Fitting a nanobody to a halobacterial UspA domain protein

How do you grip a surface that mixes greasy side chains with acidic ones? Our target, a UspA domain protein from Halobacteria, offers a tyrosine and valines among glutamates. Covering the nonpolar groups releases water, which is favorable, but stripping water from a carboxylate is costly unless something takes its place. Every structure and every shift in binding here comes from computation, not from experiment.

Here is the target: MVIVAAISDSDQSREIAARADELARAFDDRLHLVHVTEETEYTRIVEKQSGTRETDTGSVEDNAAGRAAEGLDEVVSADYEVVGRVGNPGKKVVEYAAEVDARYIVIGGRSRSPVGKALFGSVTQSILLNADRPVVTLTTPE

And here is the starting nanobody: QVQLVESGGGLVQAGGSLRLSCAASGSIDNIFGMGWYRQAPGKQRELVAAIVGNGKIVYADSVKGRFTLSRDNAKNTVYLQMNSLKPEDTAVYYCNVHGDNAYWGQGTQVTVSS

In silico complex, binder last:
Amino acid sequence: MVIVAAISDSDQSREIAARADELARAFDDRLHLVHVTEETEYTRIVEKQSGTRETDTGSVEDNAAGRAAEGLDEVVSADYEVVGRVGNPGKKVVEYAAEVDARYIVIGGRSRSPVGKALFGSVTQSILLNADRPVVTLTTPE
Amino acid sequence: QVQLVESGGGLVQAGGSLRLSCAASGSIDNIFGMGWYRQAPGKQRELVAAIVGNGKIVYADSVKGRFTLSRDNAKNTVYLQMNSLKPEDTAVYYCNVHGDNAYWGQGTQVTVSS
């Protein structure tokens, strides 16, 4: 089966990838690192071609996923695939996990402030409420 | 399931023209991007031209002034008019639509001989 990990440009992606790798190795599963470019960001990149680097030769979403995955090979020992999607991040992560029949979805979550520590961000909450499979959520203090 | 069907590729002499077409086999909701990418042998896929969110058309610098992207809303079809073709335009051309889902065509070969 597959472990799906949702990664972003955040510092938390390294920890997400490491925990997903542990699960993938424990179950002898494949690992897919999924990055979702939001619709408005996709449009902005295309209009301005602002995400174009000399080494950027794929689609907008593939290039964005590659950037989000830079350096993650240092914390992943399983064979892994980097996957780019465009749309609403919560929706696209759940849809992709269903597409590959993932065993687990691994995501990050941040506590906001001491008052809001029990609250997840909107993307994390969307995945938790709409996933049809087990979700592993990593939390860190702000 | 919606499929994108590309047509209009082929072999053409340098300086010639081709018109690529891309038609969707069904409805795609909430479209915010449609256009063309290309992939030459040994290279990764690159943007050629796209219509994005607000209807703005964007072209890669290498094709500006030679290629024209257009849409027939009645037929839900996207066209790429390619003029003044050069050998370096040789590639597989892919249609792409982003909406509620992302769709890619199977590609159409364009070969420009010198």

Residues are numbered sequentially along each chain, not by an antibody scheme. Each variant is built on the best design so far, which we call the parent sequence.

1. We begin with I57T in the binder's CDR2, where the isoleucine makes no lasting contact with the target. Predicted binding is essentially unchanged, and the parent sequence stays. The threonine finds no partner either, which is probably why the added polarity matters so little.

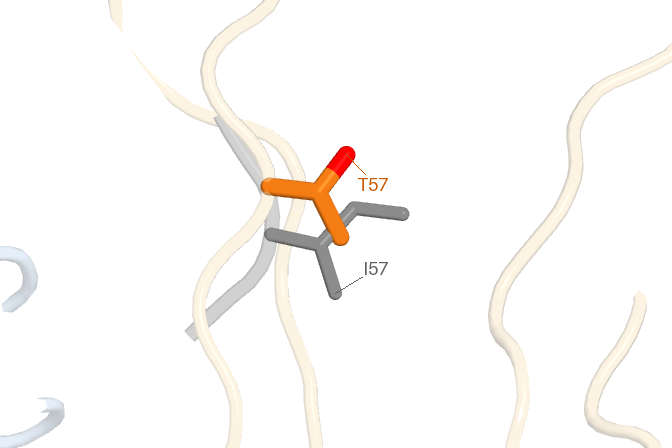
The I57T site, with the old side chain gray and the new one orange; target residues, blue in other close-ups, are too distant to draw. Throughout, dashed lines are the polar contacts of just the one model drawn; the text counts only contacts that most of the models share.

2. Next come H98I and D100W, both in CDR3. The histidine rests against target Y42 and V86 and hydrogen-bonds to target E61, while the aspartate's backbone bonds to target K92. This variant ranks far lower and is dropped. No reliable bound arrangement emerges, so contacts cannot explain the result. The bulky tryptophan may be hard to accommodate, but either mutation could be responsible.

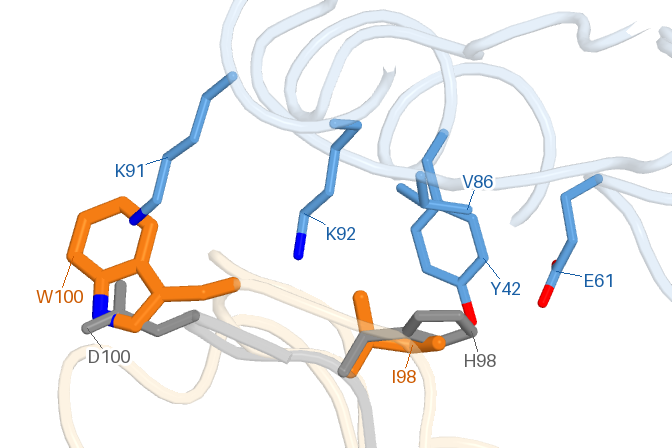
H98I and D100W laid onto the parent's pose, with target Y42, E61, V86, K91 and K92.

3. H98V replaces that same histidine, with its contacts to target Y42, V86 and E61. Computed binding goes up sharply, and this becomes the parent sequence. Valine keeps the packing against Y42 and V86 and gives up the hydrogen bond. Elsewhere, binder Y37 hydrogen-bonds to target Q49, binder L47 packs against that glutamine, and binder K56 forms a salt bridge with target E47. A compact nonpolar side chain probably suits this patch and lets the nanobody settle against the helix.

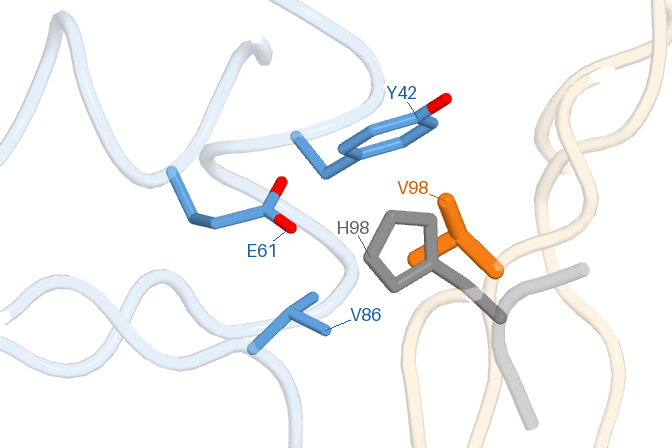
H98V beside target Y42, E61 and V86.

4. Now take G53P in CDR2, where the glycine only grazes target T43. The variant is expected to be a much weaker binder, so we leave it. Its placement on the target is uncertain. Proline restricts the backbone and adds bulk, which may disturb the loop, though we have no contacts to confirm that.

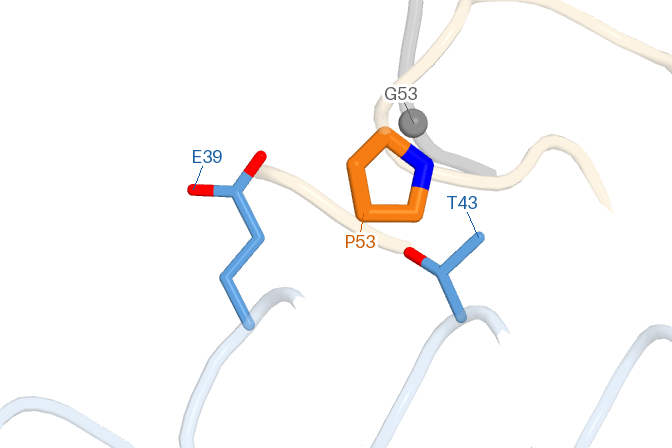
G53P superimposed on the parent's pose, near target E39 and T43.

5. In CDR1, F32R replaces a phenylalanine that lies against target E39, Y42 and V86. Predicted binding is greatly reduced, and the parent sequence stands. No dependable pose is found. Arginine could in principle pair with the glutamate, but this parent seems to rely on the ring to cover the nonpolar patch.

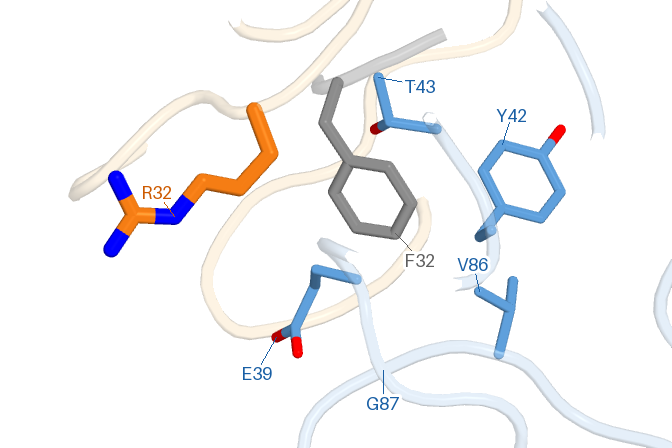
F32R among target E39, Y42, T43, V86 and G87.

6. Here F32R is joined by N101M in CDR3. Along with the ring that touches target E39, Y42 and V86, we replace an asparagine that hydrogen-bonds to target K92. The pair underperforms badly in silico and is set aside. With no trustworthy complex to inspect, we can say only that methionine does not make up for the arginine here.

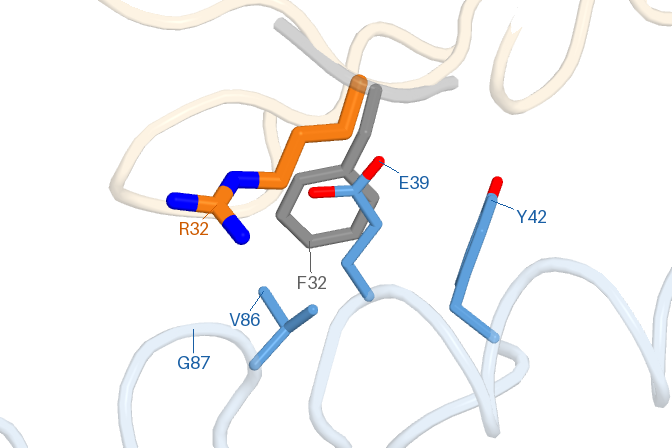
The F32R site of this double variant, laid onto the parent's pose, with target E39, Y42, V86 and G87.

7. This variant combines F32R with A102S. The phenylalanine has the contacts we just saw, and the CDR3 alanine lightly brushes target E61 and V86. Computed binding goes down steeply, so neither mutation is kept. Again the pose is unresolved. Since F32R alone does similar damage, losing the ring is a plausible cause.

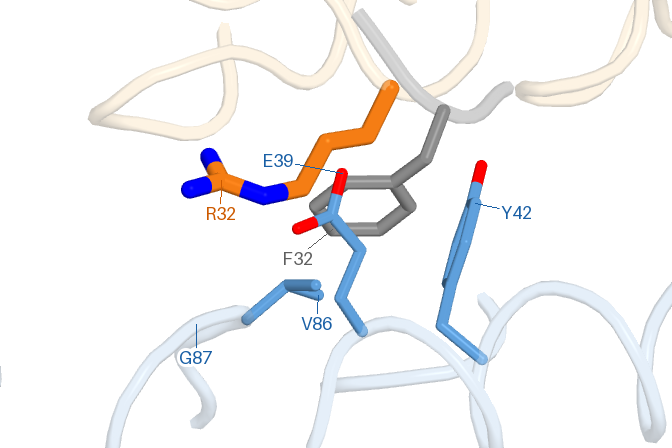
F32R in the variant that also carries A102S, with target E39, Y42, V86 and G87.

8. What about G53P together with A102S? Both old residues make only glancing contacts, the glycine with target T43 and the alanine with target E61 and V86. The variant ranks lower and is not kept. Proline now presses on target E39 and Y42, and serine hydrogen-bonds to target E61. Binder D100 gains a salt bridge to target K92 but approaches the like charge of target E95. Meanwhile, binder F32 and N96 lose their hold on target Y42, and binder V58 leaves target S50. The proline may be displacing useful contacts as it makes its own.

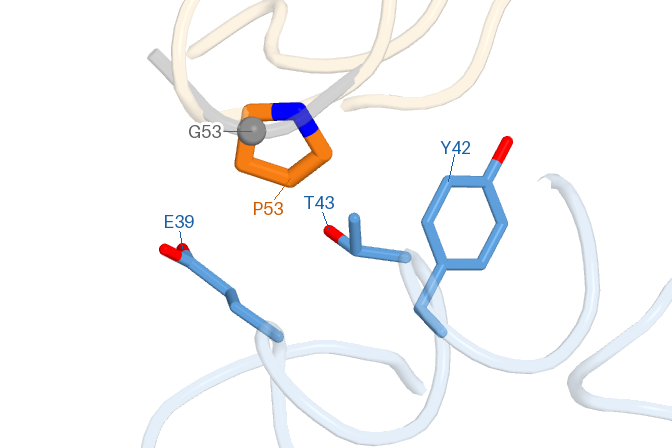
G53P with target E39, Y42 and T43, the parent binder laid onto the variant's pose.

9. We turn to A50S in CDR2 and G99Y in CDR3. The alanine just reaches target V46, and the glycine skims target V86 and G87. Predicted binding is reduced, and we keep the parent sequence. Serine still only grazes V46, and tyrosine, for all its size, only grazes V86. Hydrogen bonds from binder N96 to target Y42 and from binder N101 to target K92 disappear. The pair seems to cost polar contacts without adding real packing.

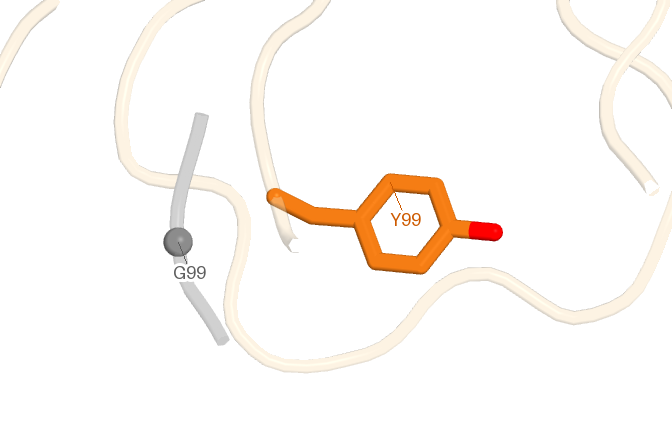
The G99Y site, with no target residue near enough to draw.

10. F32Y adds a hydroxyl to the binder ring that sits on target E39, Y42 and V86. This variant underperforms in silico and is dropped. Tyrosine keeps that packing, reaches target G87 and hydrogen-bonds to E39, while binder D100 pairs with target K92. However, binder N96 and N101 lose their hydrogen bonds, and binder K43 comes close to the positive target R53. Those changes, with the cost of desolvating a hydroxyl, may outweigh the gains.

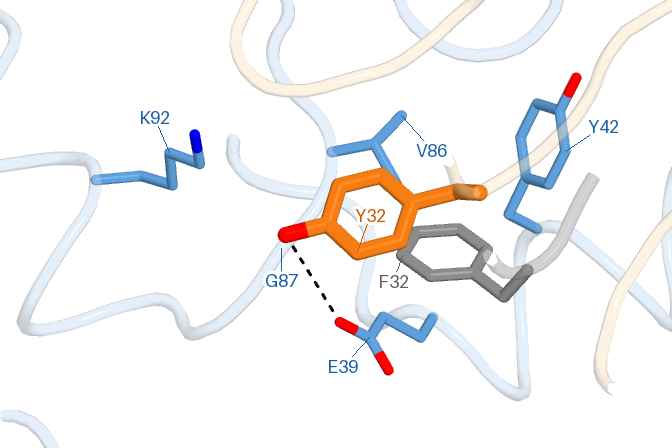
F32Y with target E39, Y42, V86, G87 and K92.

11. G99V and N101M both alter CDR3, where the glycine skims target V86 and G87 and the asparagine bonds to target K92. The variant is expected to be a stronger binder, and both mutations enter the parent sequence. Valine hardly touches V86, but methionine lies against target E61 and R85. Binder D100 gains a backbone-to-backbone hydrogen bond with target V86, and the backbone of binder A102 bonds to E61. In exchange, binder F32, V58 and N96 lose contacts with target V86, S50 and Y42, respectively. The loop probably benefits from seating along the target's strand, though we cannot credit either mutation alone.

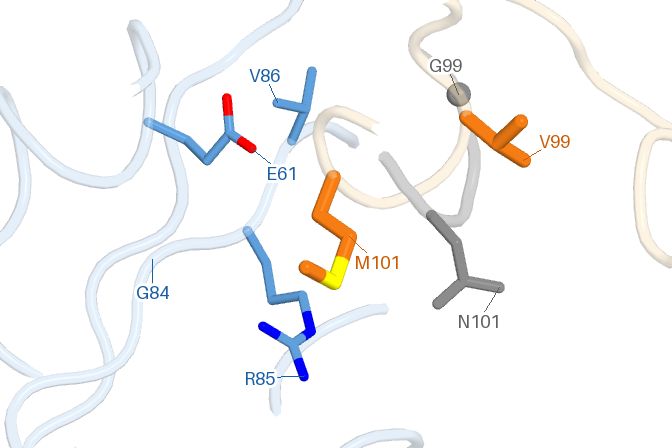
G99V and N101M with target E61, G84, R85 and V86, the earlier binder laid onto the new pose.

12. A102Y replaces the binder alanine whose backbone now bonds to target E61. Computed binding drops a long way, so alanine stays. The tyrosine preserves that bond and packs against target Y42, S59, V60 and E61, while binder F32 shifts off Y42 toward target V86 and G87. Despite the added contacts, a large ring here may crowd the interface out of its preferred fit.

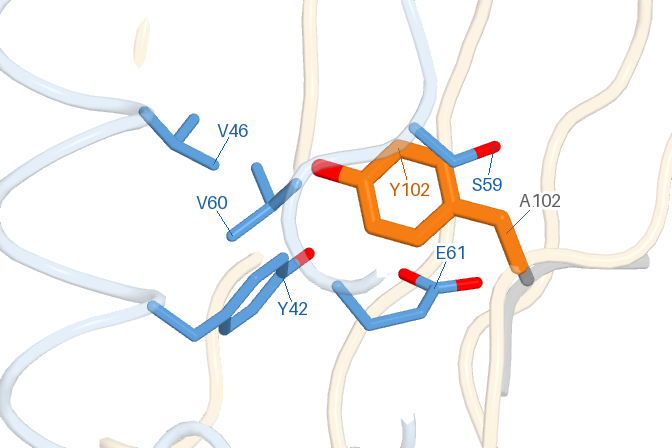
A102Y among target Y42, V46, S59, V60 and E61.

13. Consider V52P in CDR2 with V99I in CDR3. Binder V52 rests on target T43 and V46, whereas binder V99 scarcely meets target V86. The variant ranks much lower and is discarded. Proline touches target Y42, T43 and V46, isoleucine remains peripheral, and binder D100 leans on target K92. Binder K56, though, loses both its packing and its salt bridge with target E47. Proline may reshape CDR2, but its effect is not isolated.

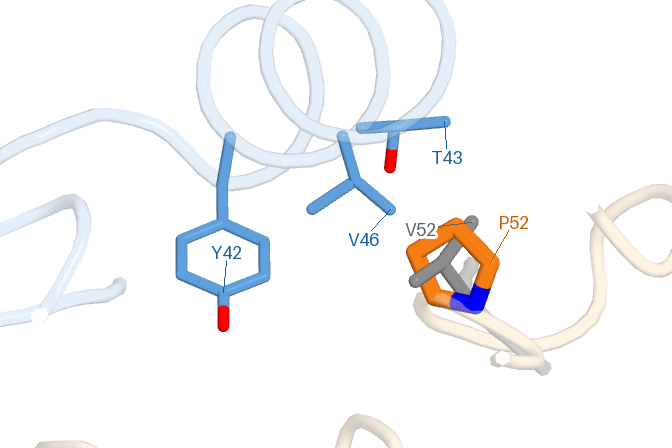
V52P beside target Y42, T43 and V46.

14. Now A102S comes by itself, at the alanine that holds target E61 through its backbone. Predicted binding is improved, and serine joins the parent sequence. The backbone bond remains, the hydroxyl adds its own hydrogen bond to E61, and binder W104 gains packing against target S59. A small donor probably satisfies the carboxylate without crowding it. In the earlier pairings, any benefit may have been masked by the accompanying mutation or the different CDR3.

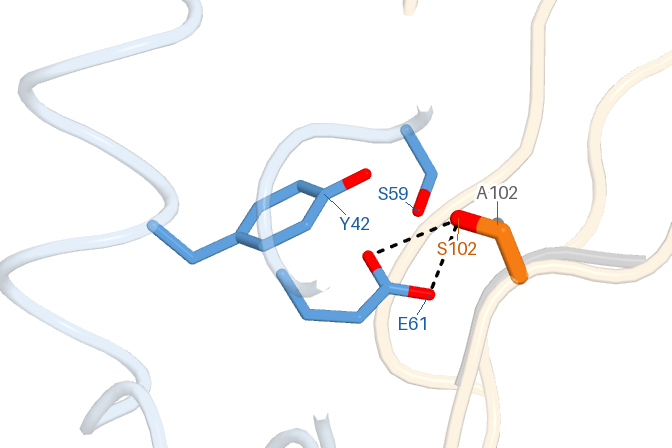
A102S with target Y42, S59 and E61.

15. On this parent sequence we try F32R, where the phenylalanine now touches target E39 and Y42. Predicted binding is about the same, and phenylalanine is retained. Arginine forms a salt bridge with E39 and packs against it and target V86 and G87, but it leaves Y42 and sits near the positive target K92. Binder R45 also bonds to the backbone of target G58, and binder D100 touches K92. Gains and penalties seem to cancel. Perhaps the remodelled CDR3 now anchors the complex well enough to tolerate this once costly mutation.

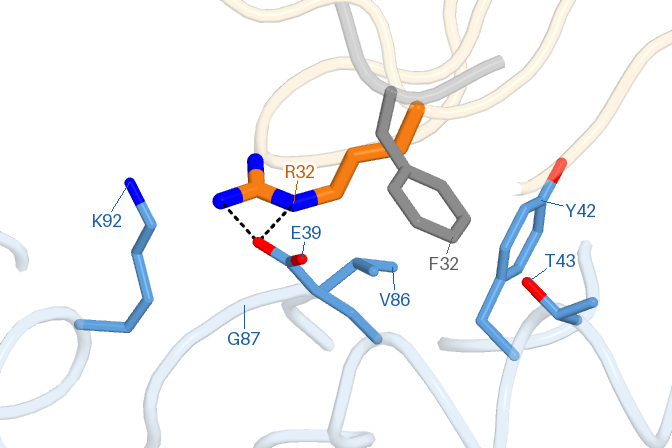
F32R with target E39, Y42, T43, V86, G87 and K92.

16. D29S and F32R come together in CDR1. The aspartate has no persistent target contact, and the ring lies on target E39 and Y42. This variant ranks about level with the parent sequence, which stays. Serine makes no steady contact, while arginine again pairs with E39, packs against target V86 and G87, and approaches target K92. Removing the negative charge at binder position 29 apparently does little to that balance.

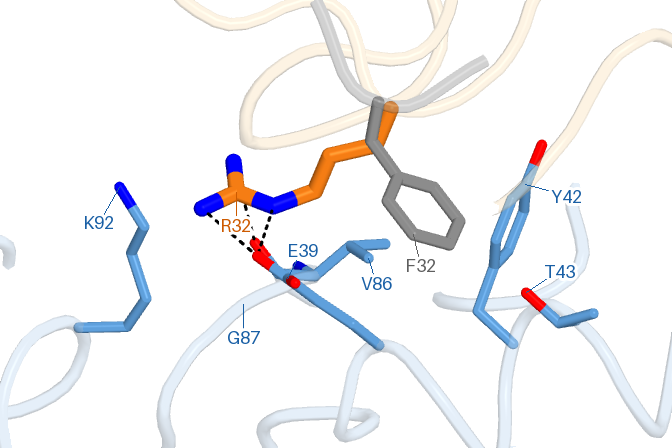
F32R in the variant that also carries D29S, with target E39, Y42, T43, V86, G87 and K92.

The best design overall is variant 14, carrying H98V, G99V, N101M and A102S. It ranks far higher than the starting nanobody, and its interface is predicted with confidence.

Here is its sequence: QVQLVESGGGLVQAGGSLRLSCAASGSIDNIFGMGWYRQAPGKQRELVAAIVGNGKIVYADSVKGRFTLSRDNAKNTVYLQMNSLKPEDTAVYYCNVVVDMSYWGQGTQVTVSS

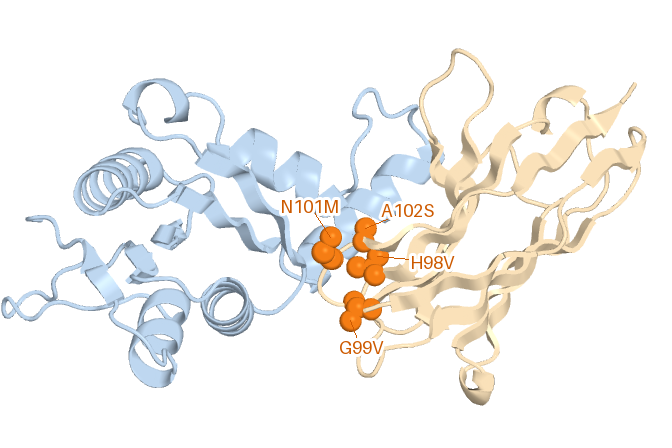
The whole final complex, with the target pale blue, the binder pale orange and the mutated side chains as orange spheres.

So what does this target want? In the binder's CDR3, the predictions favor a compact nonpolar residue at 98, against target Y42 and V86, and a small hydrogen-bond donor at 102, facing target E61. Between them, they favor valine at 99 and methionine at 101 as a pair, with the methionine on target R85 and the backbone of binder D100 bonded to target V86.

Along the target's helix, the predictions favor keeping phenylalanine at binder position 32, with arginine an equal only after CDR3 is remodelled. Binder V52 and V58 supply nonpolar cover for target V46, binder K56 supplies a positive charge for target E47, and framework residues Y37 and L47 meet target Q49.

The predictions argue against tyrosine at binder position 32 or 102 and against proline at 53, and variants containing proline at 52, tyrosine at 99 or tryptophan at 100 also fare poorly. Extra contacts at a mutated residue are not enough, so always ask what the rest of the interface gives up to make room for them.